The target is the bacterial small ribosomal subunit protein bS16.

Target sequence: MVVIRLARGGAKKRPFFNIVAADSRNRRDGRFIERVGYYNPVASGAEKGLVVNTERLAYWEQNGAQLSPTVARLVKQAAKAAA

Starting minibinder sequence: ESEAYVAELGGQMLKAIFADESAKEAFAKLLNISIDDVDRLAERADELGLDRIVSLFEKMANSKEVKKVLTEKYGIDIKLAYDALMDLVDQAEQ

The predicted pose of the binder on its target:
């Protein structure tokens, strides 16, 4: 089963959250299928702190992927910022 | 190793938050410590370890004053950031 979840992202000195599609049987920090976005809650300046590829997210949802609770909230936040 | 990365992520978030004077003042008041103490904490944030990082984020997420400053002035949703951090913590413990 594919889940949309948070994963570690960025470089060691500049970490942030990746939003990934992954097989639910994979261990944390293991392989993922696709990165569909990212979240940096402390992005500054002109940086976007939350980006979700809505086309890829819709694809995975149509194919039965479930969003983790935190990703679901992030997706709602991204939609609000785009509005 | 995984827990160290999550602690480093949380620490970098704290450093970014405390670069702001208003957030620093609100946090100093929350912890009943000096601004200089907040500066020292921010300077060493990525060395605090996971438990301390989580505790600090929890305190900020539960403070109306800190949340107000971060949300109103910088658009930072500290509760959402805390939830995201805890998501990685939970994954690291599996």
């Amino acid at each position: 089963m594919v889940v949309i979840r948070l994963a570690r992202g960025g470089a060691k000195k500049r970490p942030f959250f990746n939003i990934v599609a992954a097989d639910s049987r994979n261990r944390r920090d293991g392989r993922f299928i696709e990165r569909v976005g990212y979240y940096n809650p402390v992005a500054s300046g002109a940086e976007k702190g939350l980006v979700v590829n809505t086309e890829r997210l819709a694809y995975w949802e149509q194919n039965g992927a479930q969003l983790s609770p935190t990703v679901a909230r992030l997706v709602k936040q991204a939609a609000k910022a785009a509005a | 190793e995984s827990e160290a990365y999550v602690a480093e992520l949380g620490g970098q978030m704290l450093k970014a938050i405390f670069a702001d004077e208003s957030a620093k003042e609100a946090f100093a008041k929350l912890l009943n410590i000096s601004i200089d103490d907040v500066d020292r904490l921010a300077e060493r944030a990525d060395e605090l370890g996971l438990d301390r990082i989580v505790s600090l984020f929890e305190k900020m997420a539960n403070s109306k004053e800190v949340k107000k400053v971060l949300t109103e002035k910088y658009g930072i949703d500290i509760k959402l950031a805390y939830d995201a951090l805890m998501d990685l913590v939970d994954q690291a413990e599996q």

All structures and changes in binding described here are computed predictions, not measurements.

## Variant 1: positions 9 and 83

The starting binder is the first template, and the changes are leucine 9 to glutamine and aspartate 83 to tyrosine. Leu9 lies against the target's Pro15, Phe16 and Phe17, while Asp83 forms a salt bridge with target Arg73.

Predicted affinity falls, and the template stays. There is no reliable bound structure to inspect, but either a polar amide on a hydrophobic patch or the loss of a charge pair could be responsible.

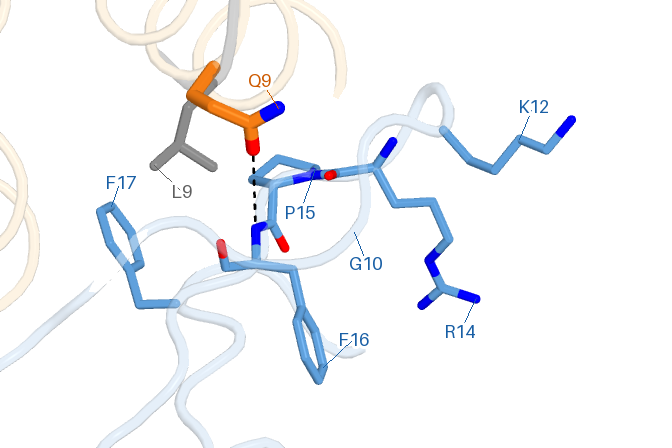
Leucine 9 to glutamine, with the old side chain in gray, the new one in orange, and target residues including Pro15, Phe16 and Phe17 in blue. Only one of the repeated predictions is pictured each time, with dashes for its possible hydrogen bonds; the text goes by what most predictions agree on, which may be fewer bonds.

## Variant 2: positions 9 and 84

This variant changes leucine 9 to phenylalanine in helix 1 and alanine 84 to methionine in helix 6. Both original residues touch target Phe17, and Ala84 also meets target Tyr39.

The pair is expected to hurt badly and is dropped. The binder cannot be placed with confidence, so crowding by two larger side chains around the same ring is only a guess.

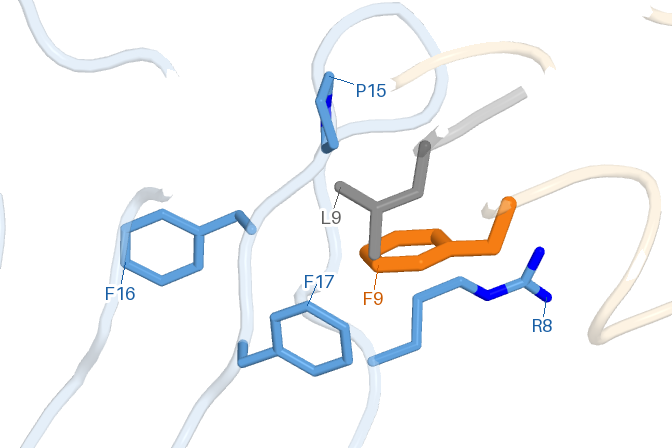
Leucine 9 to phenylalanine beside target Arg8, Pro15, Phe16 and Phe17.

## Variant 3: positions 5 and 88

Next come tyrosine 5 to glutamate and leucine 88 to asparagine. Tyr5, in helix 1, rests on target Arg8, and Leu88, in helix 6, covers target Leu6, Ala7 and Phe17.

Predicted affinity decreases, leaving the template as it is. No dependable pose emerges. Both changes replace a packing side chain with a polar one, and this variant cannot separate their effects.

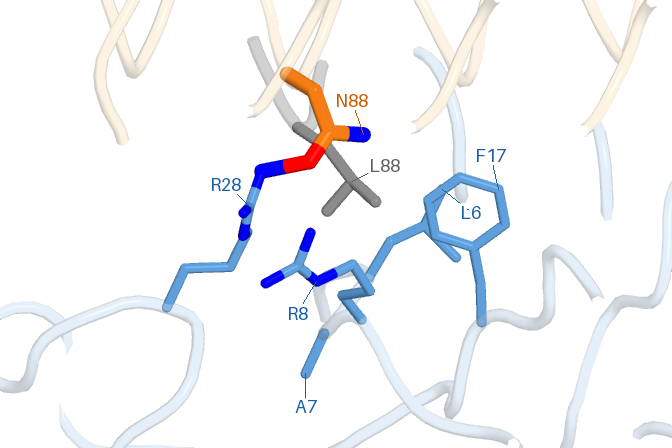
Leucine 88 to asparagine among target Leu6, Ala7, Arg8 and Phe17.

## Variant 4: positions 84 and 91

Helix 6 takes two changes, alanine 84 to isoleucine and glutamine 91 to asparagine. Ala84 sits against target Phe17 and Tyr39. Gln91 hydrogen-bonds to the backbone of target Leu6 and also contacts target Arg28.

The result is predicted to be strongly deleterious, so neither is kept. The binding mode is uncertain, but branched isoleucine may not fit where a methyl group does, and asparagine may be too short to reach the target backbone.

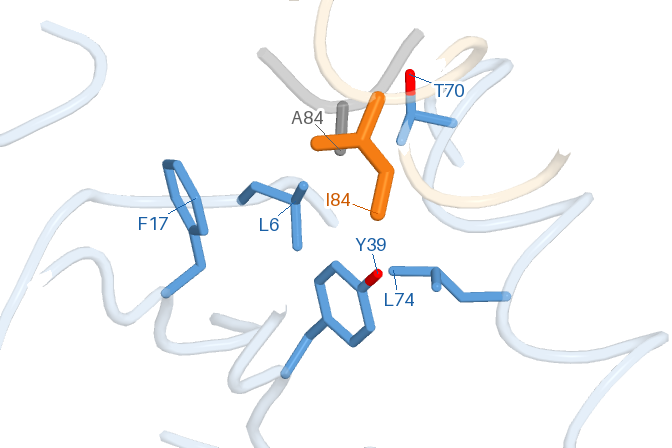
Alanine 84 to isoleucine with target Leu6, Phe17, Tyr39 and Leu74.

## Variant 5: positions 79 and 85

The changes are lysine 79 to glutamine and leucine 85 to tryptophan, both in helix 6. Lys79 has no lasting contact with the target, and Leu85 only grazes target Phe17.

Predicted affinity is essentially unchanged, and the template stands. Gln79 brushes target Arg73, and Trp85 engages Phe17 no more than leucine does. Binder Ile17 and Asp87 lose some packing, but the changed positions seem peripheral enough to tolerate these replacements.

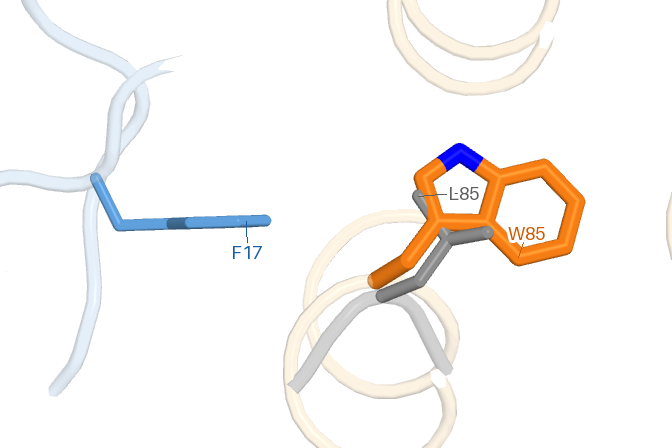
Leucine 85 to tryptophan near target Phe17.

## Variant 6: positions 1 and 9

Here glutamate 1 to serine accompanies leucine 9 to methionine. Glu1, at the N-terminus, has no stable partner, whereas Leu9 covers the target's Pro15 to Phe17 stretch.

Predicted affinity rises, and this becomes the template. Met9 touches target Pro15 and Phe17 and now reaches Arg8, while Ser1 makes no persistent contact in this model. Flexible, nonpolar methionine may follow this surface better than polar glutamine or rigid phenylalanine, although each is tested alongside a second change.

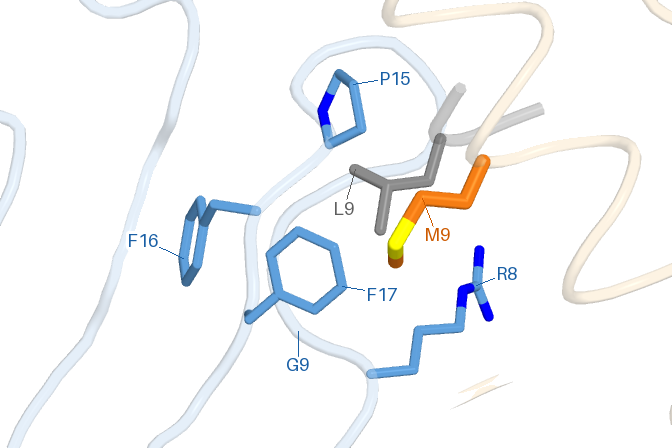
Leucine 9 to methionine with target Arg8, Pro15, Phe16 and Phe17.

## Variant 7: position 5

Tyrosine 5 to glutamate is now made alone, replacing the ring that leans on target Arg8.

This change is expected to help and is carried forward. Glu5 still lies along Arg8 and adds a salt bridge to it, which apparently outweighs the like charge of nearby target Asp29. That points to Asn88 as the likely liability in variant 3, though the template there is different.

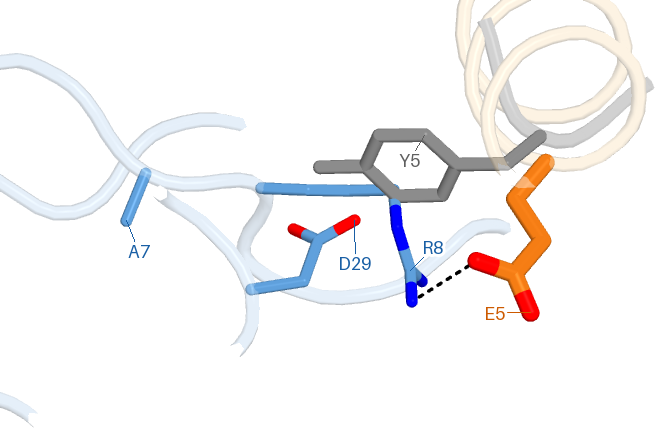
Tyrosine 5 to glutamate near target Ala7, Arg8 and Asp29.

## Variant 8: positions 85 and 87

This one combines leucine 85 to tyrosine with aspartate 87 to glutamate. Leu85 skims target Phe17. Asp87 contacts target Leu6 and Thr70 and hydrogen-bonds to target Ser68 and Thr70.

Predicted affinity increases, so both enter the template. Glu87 keeps the Ser68 bond and trades the one with Thr70 for one with the Leu6 backbone. Tyr85 remains marginal, and binder Met13 loses touch with target Pro41. Glutamate's extra reach is a plausible explanation, but it is not tested separately.

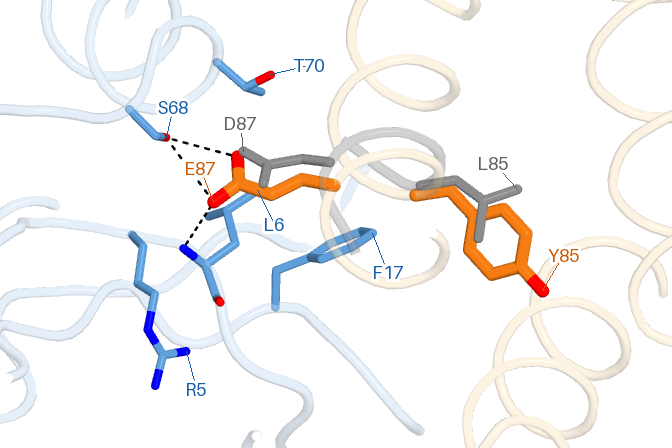
Aspartate 87 to glutamate and leucine 85 to tyrosine with target Leu6, Phe17, Ser68 and Thr70.

## Variant 9: positions 76 and 87

The changes are isoleucine 76 to tyrosine and glutamate 87 to leucine. Ile76, in a loop, hardly reaches target Pro41, while Glu87 bonds to target Ser68 and the Leu6 backbone.

Predicted affinity falls sharply, and the variant is set aside. No trustworthy complex is available. A leucine side chain cannot make either hydrogen bond, which is a likely cost, and the bulkier loop residue may add to it.

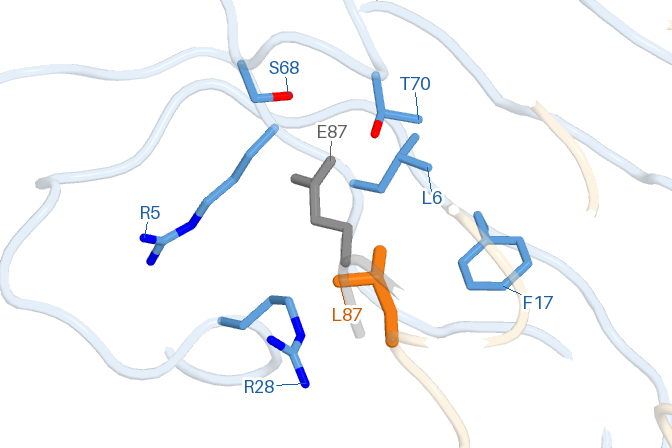
Glutamate 87 to leucine near target Arg5, Leu6, Ser68 and Thr70.

## Variant 10: positions 93 and 94

At the C-terminus, the changes are glutamate 93 to arginine and glutamine 94 to aspartate. Glu93 has no regular target contact, and Gln94 only just meets target Arg27.

Together they are predicted to be beneficial, and the template takes both. Asp94 settles against Arg27 in a salt bridge, while Arg93 finds no steady partner. The new charge pair probably contributes, though an indirect effect of Arg93 remains possible.

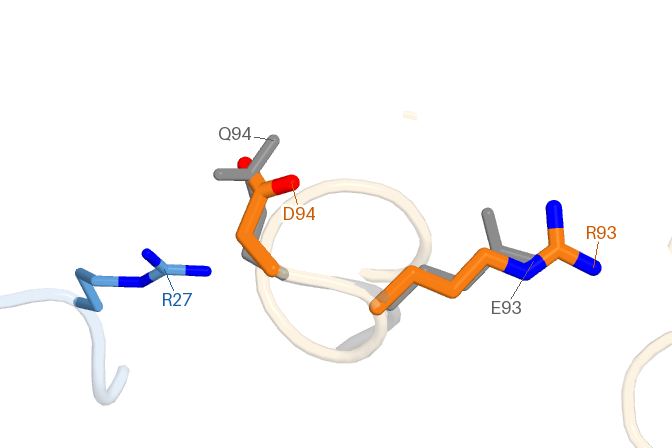
Glutamine 94 to aspartate and glutamate 93 to arginine with target Arg27.

## Variant 11: positions 79 and 87

Lysine 79 to isoleucine is paired with glutamate 87 to methionine. In this template Lys79 lightly touches target Arg73, and Glu87 holds its hydrogen bonds to target Leu6 and Ser68.

A large decrease in predicted affinity follows, and neither change stays. Ile79 rests on target Arg73 and Met87 on target Leu6, Phe17 and Arg28, but the binder shifts, and its Glu8 loses a salt bridge to target Lys12. As variant 9 also suggests, a hydrophobic side chain seems a poor substitute for the hydrogen bonds at position 87.

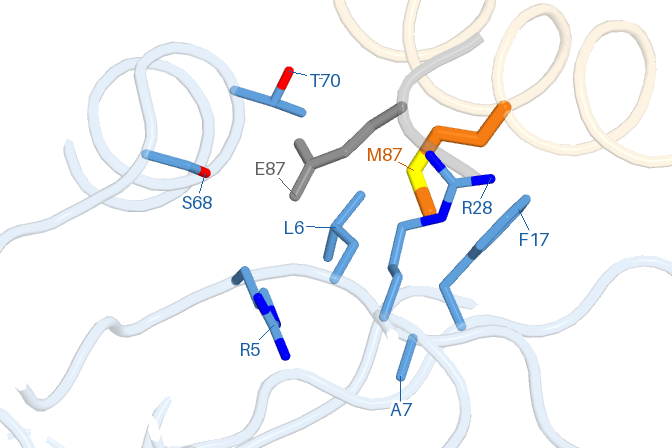
Glutamate 87 to methionine among target Leu6, Phe17, Arg28 and Ser68.

## Variant 12: position 88

The only change is leucine 88 to tryptophan. Leu88 nestles against target Leu6, Ala7, Arg8 and Phe17.

It is expected to hurt severely, so leucine remains. Trp88 keeps Arg8 and Phe17 and gains hydrogen bonds to target Arg28 and Asp29, but leaves Leu6 and Ala7. The salt bridge between binder Glu5 and target Arg8 also disappears. The indole is probably too large for leucine's niche, and its new contacts do not appear to repay the disruption.

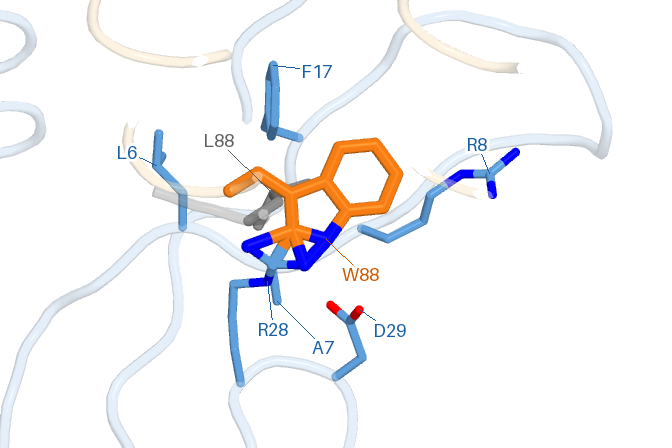
Leucine 88 to tryptophan with target Leu6, Arg8, Phe17, Arg28 and Asp29.

## Variant 13: positions 5 and 76

Two aromatics are introduced through glutamate 5 to tryptophan and isoleucine 76 to phenylalanine. Glu5 pairs with target Arg8, and Ile76 has only a glancing contact with target Pro41.

Predicted affinity falls steeply, and the template is retained. Trp5 lies on Arg8 with no salt bridge, and Phe76 contacts target Pro41 and Val42. Binder Glu8 also parts from target Lys12, and binder Met9 from target Arg8. Losing two charge pairs along helix 1 may outweigh the added loop packing.

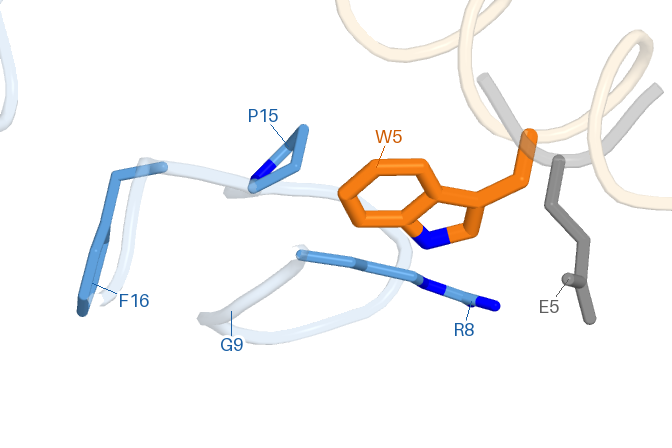
Glutamate 5 to tryptophan beside target Arg8, Pro15 and Phe16.

## Variant 14: positions 83 and 84

These neighbouring changes are aspartate 83 to leucine and alanine 84 to isoleucine. Asp83 pairs with target Arg73, and Ala84 faces target Phe17 and Tyr39.

The combination is predicted to be highly deleterious and is not adopted. With no convincing pose, either the missing charge or the added bulk could be the cause. Every variant that enlarges Ala84 fares far worse, although none does so in isolation.

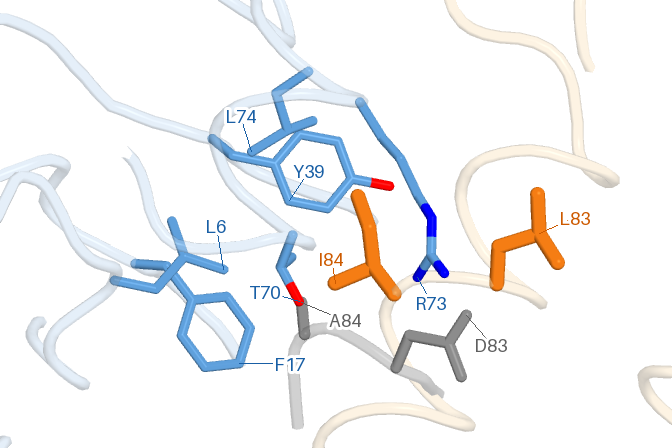
Alanine 84 to isoleucine and aspartate 83 to leucine with target Phe17, Tyr39 and Arg73.

## Variant 15: positions 16 and 88

This variant makes alanine 16 to glycine and leucine 88 to phenylalanine. Ala16, in helix 1, touches target Val42, and Leu88 sits on target Leu6, Ala7, Arg8 and Phe17.

Predicted affinity decreases greatly, and both are discarded. Gly16 scarcely reaches Val42. Phe88 keeps leucine's partners and adds target Arg28, but, as with tryptophan, binder Glu5 loses its salt bridge to Arg8. A ring at position 88 may disturb that arginine, and glycine may also destabilize the helix.

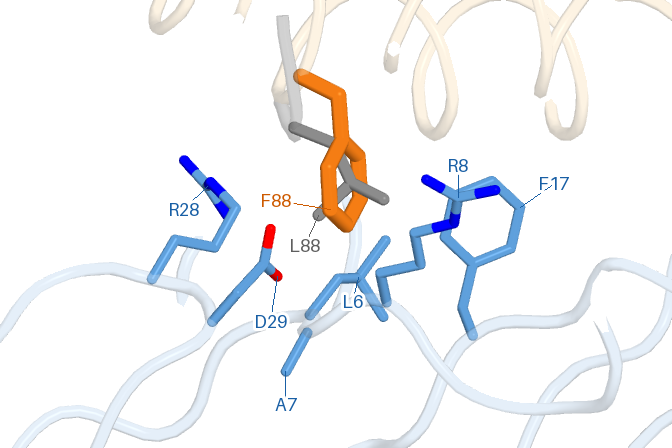
Leucine 88 to phenylalanine among target Leu6, Ala7, Arg8, Phe17 and Arg28.

## Variant 16: positions 8 and 85

The changes are glutamate 8 to lysine and tyrosine 85 to arginine. Binder Glu8, in helix 1, forms a salt bridge with target Lys12, and Tyr85 sits at the fringe of target Phe17.

This pair is expected to hurt a great deal, and the template stays. The bound arrangement is unresolved, but Lys8 would presumably repel Lys12, and both changes add positive charge near an already basic surface.

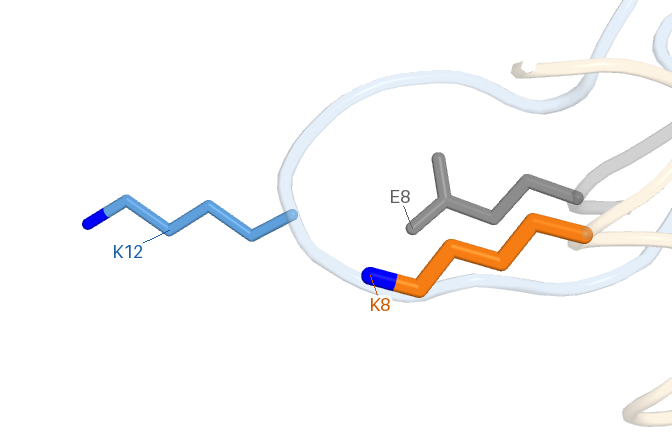
Glutamate 8 to lysine with target Lys12.

## The resulting design and the target's preferences

The best design overall is variant 10, with predicted affinity far above that of the start. It carries Ser1, Glu5, Met9, Tyr85, Glu87, Arg93 and Asp94. Its interface is modelled with confidence, and in this complex Ser1 also hydrogen-bonds to target Arg8 and Asp29.

Final sequence: SSEAEVAEMGGQMLKAIFADESAKEAFAKLLNISIDDVDRLAERADELGLDRIVSLFEKMANSKEVKKVLTEKYGIDIKLAYDAYMELVDQARD

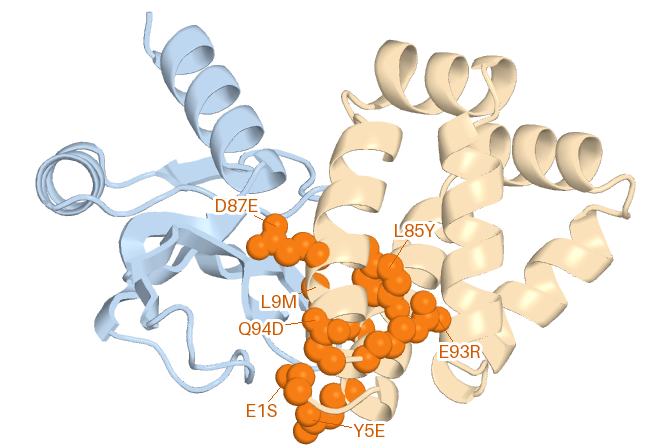
The whole final complex, with the target in pale blue, the binder in pale orange, and side chains that differ from the start as orange spheres.

The predictions favor a closely fitted nonpolar centre, with binder Met9, Met13, Ala84 and Leu88 gathered around target Phe17. Position 9 appears to suit a flexible hydrophobic chain, 84 a very small one, and 88 a medium aliphatic one. Binder Ala16 and Ile17 extend the packing to target Val42, Ala81 to target Pro41, and Leu80 to target Tyr39, Arg73 and Leu74.

Around that centre, they favor acidic side chains facing the target's basic ones: binder Glu5 with Arg8, Glu8 with Lys12, Asp83 with Arg73 and Asp94 with Arg27. Binder positions 87 and 91 seem to need polar side chains long enough to bond to the target's Leu6 backbone, as glutamate and glutamine are.

The predictions argue against bulk at binder position 84, aromatic or small polar residues at 88, hydrophobic residues at 87, and removing or reversing the paired negative charges. The clearest preferences are glutamate over tyrosine at 5 and leucine over tryptophan at 88, because those changes are tested alone. The others rest on paired changes and modelled contacts.